A binder for this site has to cover a strip of leucines and other nonpolar side chains on adjacent helices, while accommodating the lysines, acidic residues and asparagine along its rim. The target was the RNA-binding protein KhpA from the Microgenomates group. All complexes described here were modeled, and every binding outcome is a prediction drawn from them rather than a measurement.

Target sequence: MLNLTKYLVSNLVDHPESVLVTENIDESNTHLISITVDPVDMGKVIGKGGKIINAIRELVKVKAIKQGLRVRVMLTDQNQTDSSFPSAPPATLPENE

Starting minibinder, 89 residues: SPLVAAFETLAQAFSPRWLRMVAAAKSLKEKLKVAEKALEQAKKQEEFFLNLDLPPGPDVEEMKKRVREYYKKEKEYRRKVVAEVKAAQ

Here is the predicted structure of the unmutated complex.
Amino acid sequence: MLNLTKYLVSNLVDHPESVLVTENIDESNTHLISITVDPVDMGKVIGKGGKIINAIRELVKVKAIKQGLRVRVMLTDQNQTDSSFPSAPPATLPENE
Amino acid sequence: SPLVAAFETLAQAFSPRWLRMVAAAKSLKEKLKVAEKALEQAKKQEEFFLNLDLPPGPDVEEMKKRVREYYKKEKEYRRKVVAEVKAAQ
């Protein structure tokens, strides 16, 4: 799962050196695949209407079926919490979204 | 087929960046380097998708057929761009 996901994301982004993909298993025995990228690359991984991230999810899901696993793919912002520290661009703080 | 659609979406998302890099390159030598790297990337991307360990079935076979068709055209186009840049030197 990790190699597939990292390959796909690395081919989409301007900063492949910043790509981090992790896999954890939750209490439901679901494999949680978390994708972290440079903030400037978030839109490239999501795509218009979520088209790109959904394509990643579909391909990873089919591979997980081969392995008999349940999988969930998440695209993680560098800070996902709303208690967020002021990011470097305060004029574009996530609170405005 | 959702799988085929996923492949096509991802493949198209990979492709546009190299064209922008060729257009932005300031010298013919740099344009050639970017174009040759793009051709090599197409070959590696095709190999990656064809070698994915996916469950056997008609959807996977259709996806692999589309991979071969897409990258046949993509490699041909990128070879043409490489040749055009070489001819301009």
């Amino acid at each position: 799962m990790l190699n597939l996901t990292k390959y796909l994301v690395s081919n989409l982004v301007d900063h492949p050196e910043s790509v981090l993909v992790t896999e954890n298993i939750d209490e439901s025995n679901t494999h949680l695949i978390s994708i972290t990228v440079d903030p400037v690359d978030m839109g490239k991984v999501i795509g218009k209407g979520g088209k790109i991230i959904n394509a990643i999810r579909e391909l990873v899901k089919v591979k997980a079926i081969k392995q008999g696993l349940r999988v969930r793919v998440m695209l993680t912002d560098q800070n996902q919490t709303d208690s967020s520290f002021p990011s470097a661009p305060p004029a574009t703080l996530p609170e405005n979204e | 087929s959702p799988l085929v659609a996923a492949f096509e979406t991802l493949a198209q998302a990979f492709s546009p960046r190299w064209l922008r890099m060729v257009a932005a390159a300031k010298s013919l030598k740099e344009k050639l380097k970017v174009a040759e790297k793009a051709l090599e990337q197409a070959k590696k991307q095709e190999e990656f998708f064809l070698n994915l360990d996916l469950p056997p079935g008609p959807d996977v076979e259709e996806m692999k057929k589309r991979v071969r068709e897409y990258y046949k055209k993509e490699k041909e186009y990128r070879r043409k761009v490489v040749a055009e840049v070489k001819a301009a030197q």

The binder met the target with helix 1, helix 2 and the loop that follows. Each mutant was made from, and compared with, the parent sequence, meaning the best design up to that point. Mutations were carried forward only where stated.

## Mutant 1: Gln45 and Leu52

The binder mutations were Gln45 to Trp in helix 2 and Leu52 to Tyr in the loop. Gln45 had hydrogen-bonded to target Asn11, and Leu52 had rested on target Leu4 and Leu59. The pair was predicted to be unfavorable for binding. Both replacements kept those contacts, and Tyr52 added a hydrogen bond to the target Leu59 backbone, but binder Pro2, Thr9 and Pro55 lost packing. The larger rings may have shifted the fit.

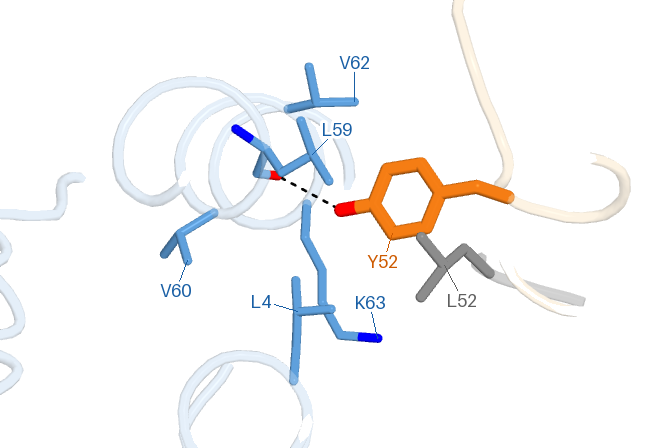
Leu52 to Tyr, with the old side chain gray, the new one orange, and target Leu4, Leu59, Val60, Val62 and Lys63 blue. These views use one predicted model apiece and draw its polar contacts as dashes; the discussion ignores those that don't recur across predictions.

## Mutant 2: Lys44, Phe48 and Leu54

Binder Lys44 to Met and Phe48 to Asn in helix 2 accompanied Leu54 to Glu in the loop. Lys44 had grazed target Tyr7, Phe48 had covered target Leu4 and Tyr7, and Leu54 had lain against target Val62 and Lys63. Against the parent sequence, this mutant lost heavily on predicted affinity. Met44 remained marginal, Asn48 lost target Leu4, and Glu54 lost target Val62. Polar groups probably made poor covers for these nonpolar side chains.

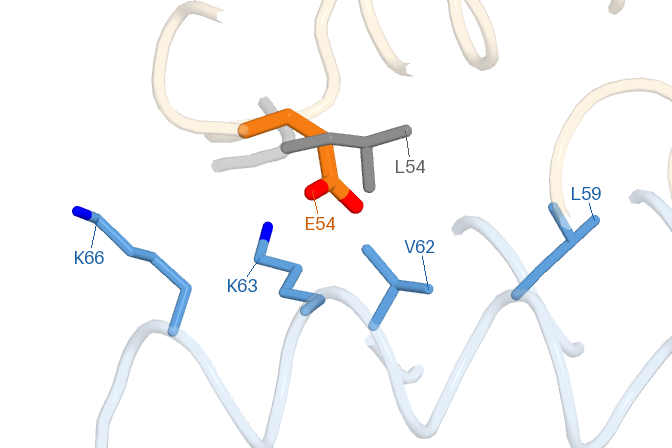
Leu54 to Glu beside target Leu59, Val62, Lys63 and Lys66.

## Mutant 3: Leu10, Gln45 and Leu52

This mutant combined Leu10 to Asn, Gln45 to Thr and Leu52 to Phe. Leu10, in helix 1, had nestled among target Leu8, Ala55 and Ile56, while Gln45 had met target Asn11 and Leu52 target Leu4 and Leu59. The computed strength of binding shrank sharply. No reliable arrangement of the complex emerged. Burying an amide in place of Leu10 was a plausible cause, though it was not isolated.

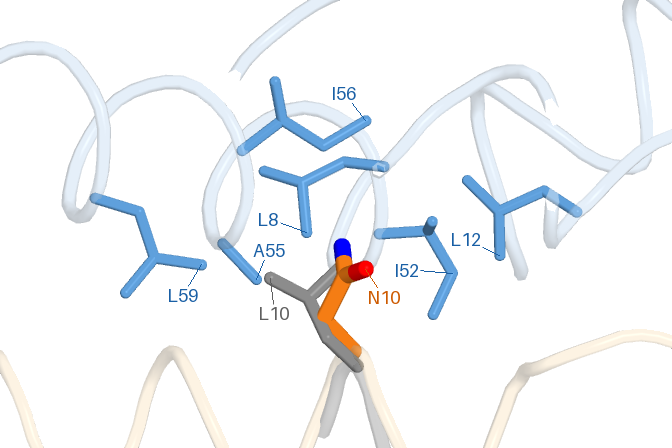
Leu10 to Asn with target residues including Leu8, Ala55 and Ile56.

## Mutant 4: Pro2 and Phe48

Pro2 to Arg, at the start of helix 1, came with Phe48 to Ile. Pro2 had touched target Glu58, and Phe48 target Leu4 and Tyr7. The modeled interface bound worse. Arg2 stayed against target Glu58 without forming a salt bridge, and Ile48 reached only target Tyr7. Isoleucine, although nonpolar, may have lacked the breadth of the ring.

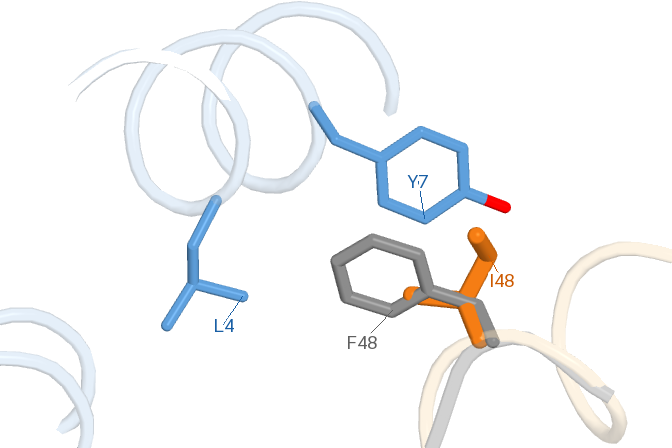
Phe48 to Ile beside target Leu4 and Tyr7.

## Mutant 5: Pro2, Leu10 and Leu52

Pro2 to Lys, Leu10 to Asn and Leu52 to Asn were made together. On the target, Pro2 had contacted Glu58, Leu10 had contacted Leu8, Ala55 and Ile56, and Leu52 had contacted Leu4 and Leu59. The mutations severely compromised predicted affinity. The binder could not be placed with confidence, as in the earlier mutant containing Asn10, which again suggested a need for a nonpolar side chain there.

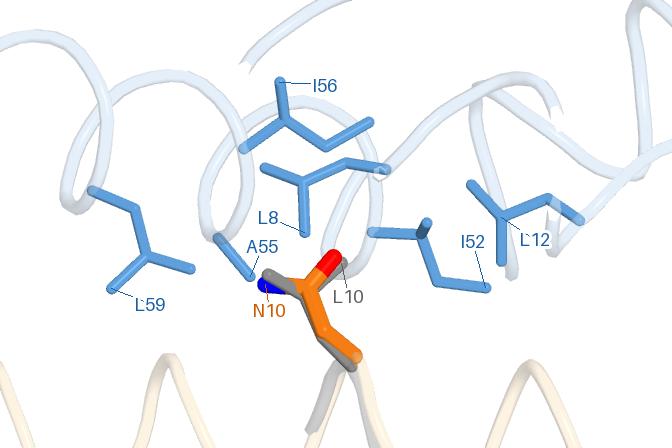
Leu10 to Asn with target Leu8, Leu12, Ile52, Ala55, Ile56 and Leu59.

## Mutant 6: Phe49

Phe49 to Tyr added a hydroxyl to a helix 2 ring that had pressed against target Leu8. In silico, affinity declined relative to the parent sequence. Tyr49 still met target Leu8 and no contact was lost, so the contacts did not explain the decline. Stripping water from the hydroxyl in nonpolar surroundings may have been costly.

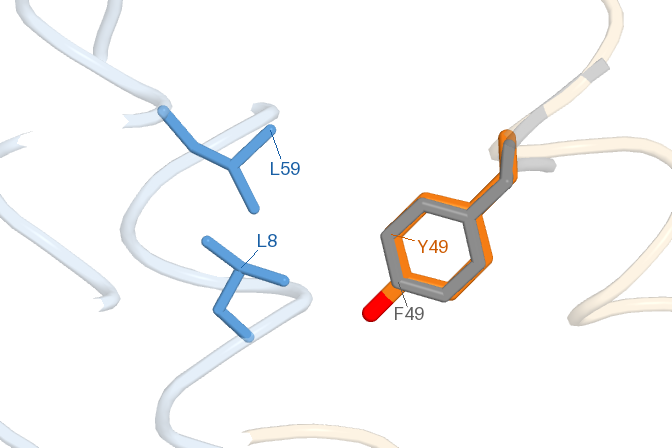
Phe49 to Tyr near target Leu8 and Leu59.

## Mutant 7: Leu3, Phe48 and Asp53

Leu3 to Asn in helix 1 joined Phe48 to Leu and, in the loop, Asp53 to Ala. Leu3 had leaned on target Val62 and Phe48 on target Leu4 and Tyr7, while Asp53 had formed a salt bridge with target Lys66. The combination was predicted to be strongly unfavorable for binding. Leu48 kept its partners, but Asn3 only skimmed the target and Ala53 could not pair with the lysine's charge. Lost packing and lost attraction may both have contributed.

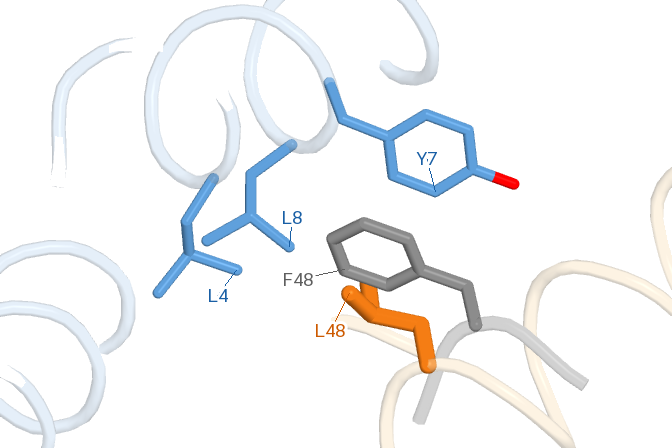
Phe48 to Leu beside target Leu4, Tyr7 and Leu8.

## Mutant 8: Phe14

Phe14 to Leu shortened a helix 1 side chain that had spanned target Leu8, Asn11 and Leu12. The mutant roughly tied with the parent sequence on predicted affinity and was not kept. Leu14 retained target Asn11 and Leu12, while binder Phe48 picked up target Leu8. A smaller nonpolar residue apparently sufficed, perhaps because neighbors compensated.

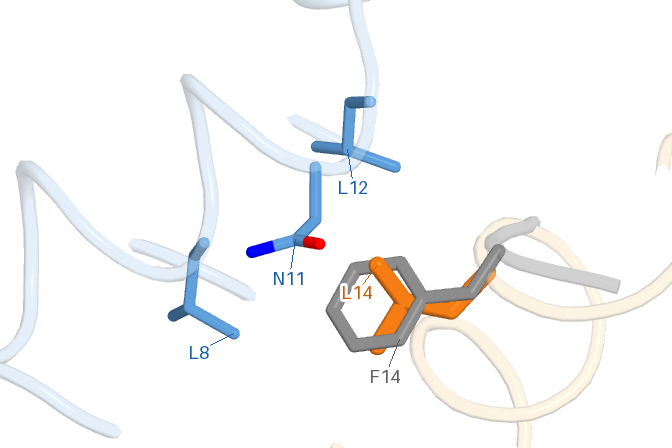
Phe14 to Leu with target Leu8, Asn11 and Leu12.

## Mutant 9: Pro2, Ala6 and Phe48

Pro2 to Asp and Ala6 to Ser, both in helix 1, were combined with Phe48 to Ile. Pro2 had touched target Glu58, Ala6 target Ala55 and Glu58, and Phe48 target Leu4 and Tyr7. The expected strength of binding shrank. Asp2 put a negative charge near target Glu58, Ser6 additionally reached target Leu59, and Ile48 again missed target Leu4. Repulsion and reduced nonpolar coverage were both possible causes.

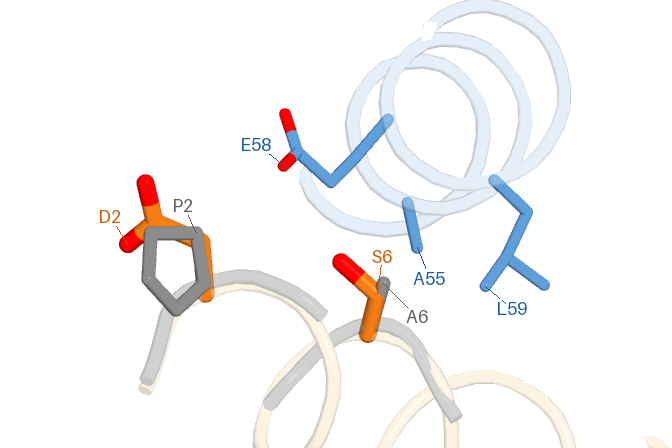
Ala6 to Ser and Pro2 to Asp near target Ala55, Glu58 and Leu59.

## Mutant 10: Leu3 and Phe48

Leu3 to Met altered the residue on target Val62, and Phe48 to Glu the one on target Leu4 and Tyr7. The modeled interface bound far worse. Met3 preserved its contact, whereas Glu48 held only target Tyr7. A carboxylate beside a nonpolar patch seemed the likelier liability, although the mutations were not separated.

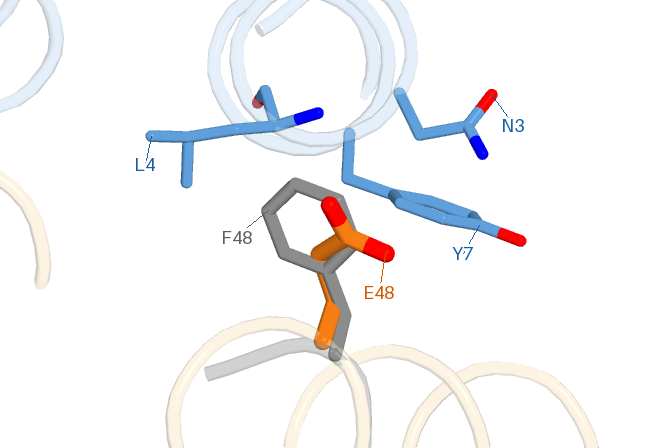
Phe48 to Glu with target Asn3, Leu4 and Tyr7, the old binder superimposed on the new pose.

## Mutant 11: Leu3 and Leu54

The mutations were Leu3 to Phe and Leu54 to Glu. Both leucines had touched target Val62, and Leu54 also target Lys63. The pair greatly compromised computed affinity. Phe3 reached target Leu59 and Val62, but Glu54 left its former partners and merely brushed target Lys66. As in mutant 2, a charge at position 54 probably disrupted nonpolar packing.

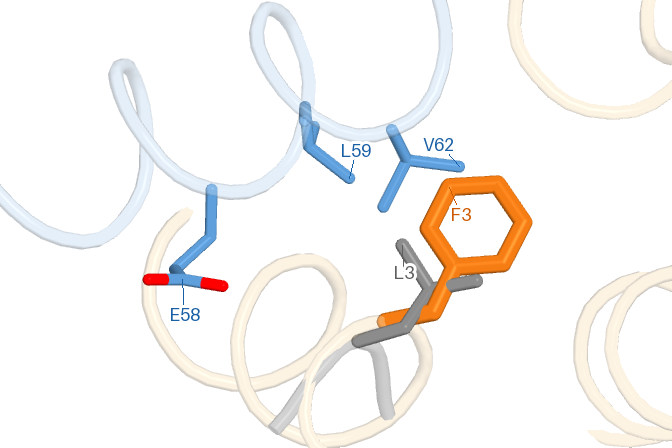
Leu3 to Phe beside target Glu58, Leu59 and Val62.

## Mutant 12: Pro16 and Glu76

Pro16 to Ala in helix 1 and Glu76 to Ala in helix 3 replaced residues with no consistent target contact. In silico, affinity improved over the parent sequence, and both were carried forward. Neither alanine engaged the target, but binder Ala13 now met target Ile52, Arg17 met target Leu12, and Arg20 hydrogen-bonded to that leucine's backbone. Proline interrupts helical hydrogen bonding, so its removal may have settled helix 1, though Ala76 could also have contributed.

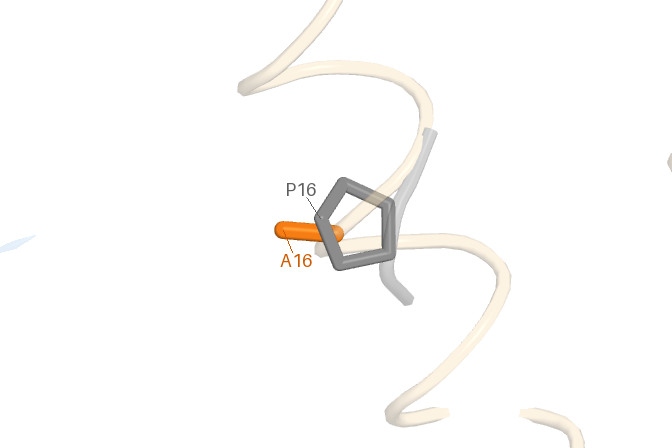
Pro16 to Ala, with no target residue near enough to draw.

## Mutant 13: Gln45 and Phe49

Gln45 to Arg and Phe49 to Tyr changed the partners of target Asn11 and Leu8, respectively. Together they were predicted to be very unfavorable for binding. Arg45 still hydrogen-bonded to target Asn11, but Tyr49 scarcely reached target Leu8, and binder Arg20 released target Leu12 and Lys44. Tyr49 had already been unfavorable alone in the models, and a bulky Arg45 may have compounded that.

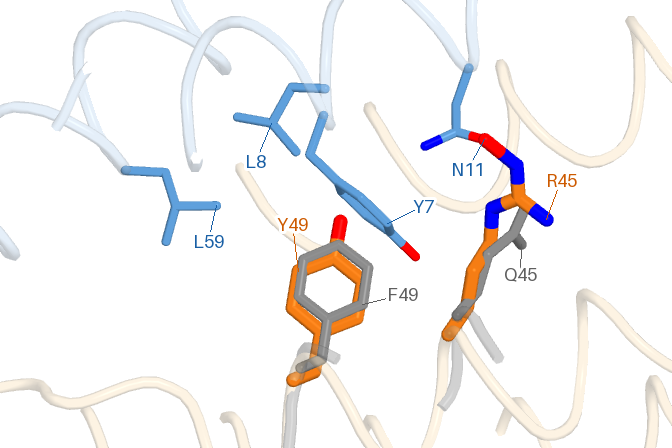
Gln45 to Arg and Phe49 to Tyr with target Tyr7, Leu8, Asn11 and Leu59.

## Mutant 14: Leu54

Leu54 to Gln put a neutral amide where leucine had lain on target Val62 and Lys63. The mutant lost to the parent sequence on predicted affinity. Gln54 kept target Val62 and made a backbone hydrogen bond to target Lys66, but gave up target Lys63. This suggested that polarity was costly here even without a charge.

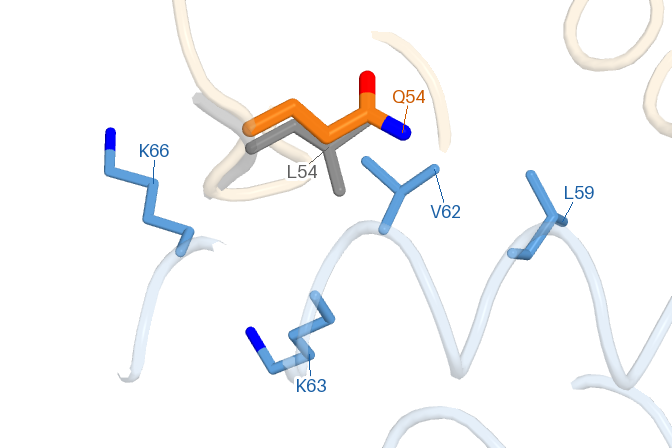
Leu54 to Gln beside target Leu59, Val62, Lys63 and Lys66.

## Mutant 15: Gln12, Gln41 and Val85

Gln12 to Arg, Gln41 to Asn and Val85 to Ile fell in helices 1, 2 and 3, respectively. Only Gln41 had touched the target, lightly, at Asn11. The computed strength of binding grew, and all three entered the parent sequence. None of the new side chains made a persistent contact, while binder Arg17 gained target Asn11 and Ala13 lost target Ile52. The contacts offered no clear explanation.

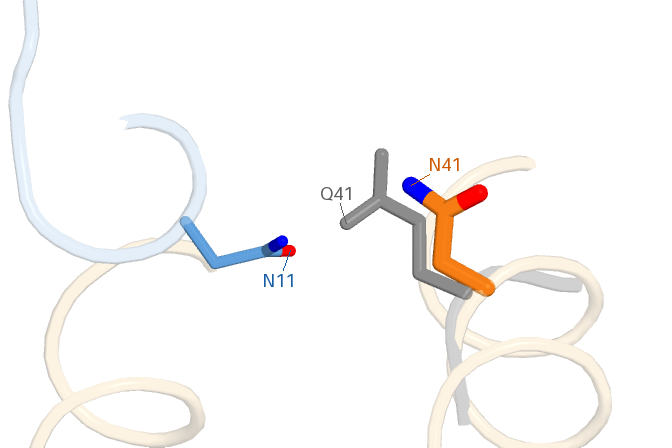
Gln41 to Asn near target Asn11.

## Mutant 16: Gln45

Gln45 to Gly removed the side chain that had hydrogen-bonded to target Asn11. The modeled interface bound better, and the mutation was kept. Gly45 only grazed target Tyr7. Packing was redistributed: binder Leu3 gained target Leu59 as Leu52 lost it, Leu10 gained target Leu12, and Phe14 lost target Leu8. Room for the helices to settle may have been worth more than the hydrogen bond, which Trp45 and Arg45 had both retained in poorer mutants.

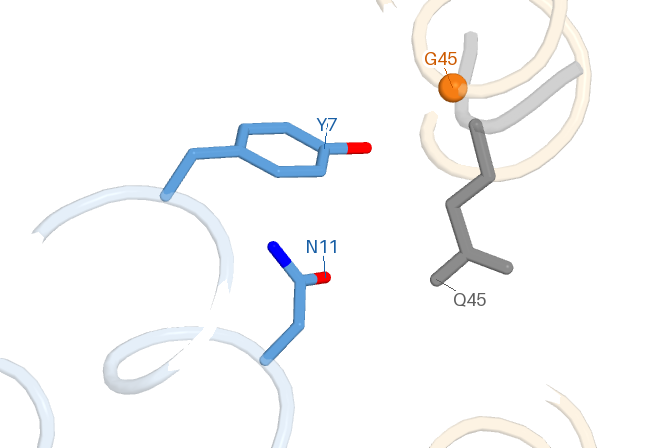
Gln45 to Gly beside target Tyr7 and Asn11.

## Mutant 17: Leu52

Leu52 to Tyr was made alone, replacing a leucine that by now rested only on target Leu4. The mutation compromised predicted affinity. Tyr52 touched target Leu4 and Lys63, and binder Asp53 gained a salt bridge and a backbone hydrogen bond to that lysine, but Leu54 came off target Val62. The ring may have displaced the loop at a cost the new polar contacts could not repay.

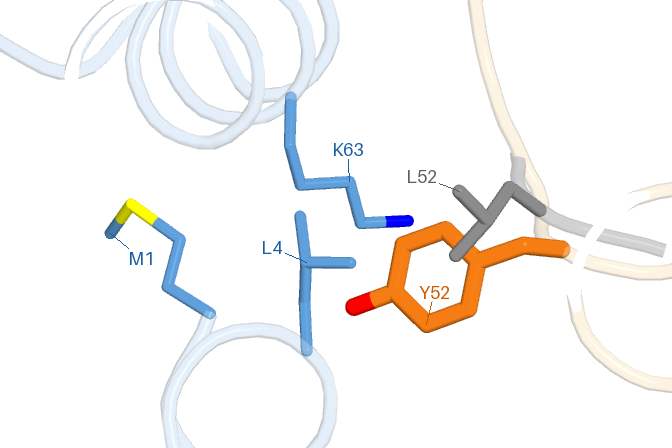
Leu52 to Tyr with target Met1, Leu4 and Lys63.

## Mutant 18: Arg17 and Leu54

Arg17 to Lys in helix 1 was paired with Leu54 to Phe. Arg17 had lain along target Asn11 and Leu12 and hydrogen-bonded to the target Val13 backbone, while Leu54 had covered target Val62 and Lys63. The mutations left predicted affinity about the same and were not kept. Both residues retained those partners, with Lys17 adding a hydrogen bond to the target Ser10 backbone and Phe54 reaching target Leu4 and Leu59. Conserving charge and nonpolar character probably preserved the fit.

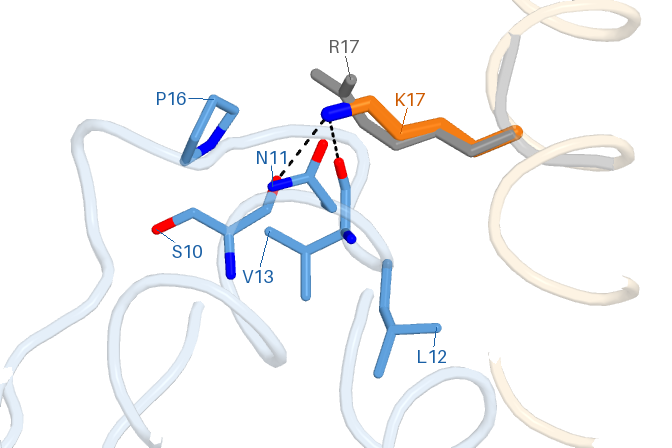
Arg17 to Lys near target Ser10, Asn11, Leu12, Val13 and Pro16.

## What the predictions favored

The best design was mutant 16, predicted to bind far better than the start. It carried Gln12 to Arg, Pro16 to Ala, Gln41 to Asn, Gln45 to Gly, Glu76 to Ala and Val85 to Ile, and its interface was modeled with confidence.

Final sequence: SPLVAAFETLARAFSARWLRMVAAAKSLKEKLKVAEKALENAKKGEEFFLNLDLPPGPDVEEMKKRVREYYKKEKAYRRKVVAEIKAAQ

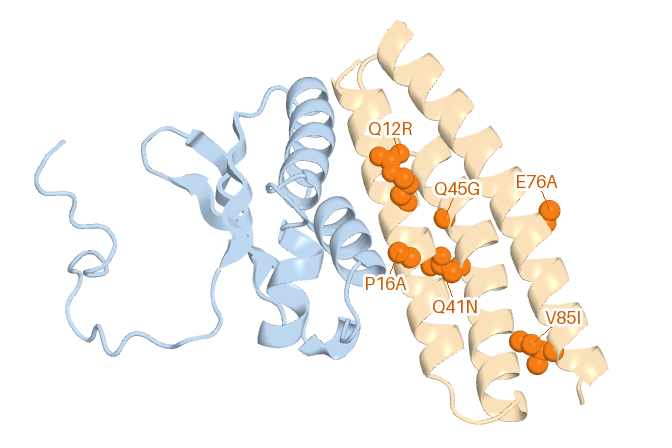
The whole final complex, with the target pale blue, the binder pale orange and side chains that differ from the start as orange spheres.

The predictions favored a nonpolar binder face: Leu3 on target Leu59 and Val62, Leu10 on target Leu8, Leu12 and Ala55, Phe48 and Phe49 over target Leu4, Tyr7 and Leu8, Leu52 on target Leu4, and Leu54 on target Val62 and Lys63. Single mutations supported the choices at 49, 52 and 54, whereas evidence at 3, 10 and 48 came only from combinations. Leu appeared tolerable at 14, as did Phe at 54.

At the rim, the favored design paired binder Asp53 with target Lys66, Arg20 with target Asp14, and Asn41 with target Asn11, while Arg17 and Arg20 hydrogen-bonded to the target backbone. The models preferred glycine at binder position 45 and, less certainly, alanine over proline at 16. They argued against polar or charged residues on the nonpolar face, tyrosine at 49 or 52, and probably bulk at 45, even where such changes brought an extra hydrogen bond.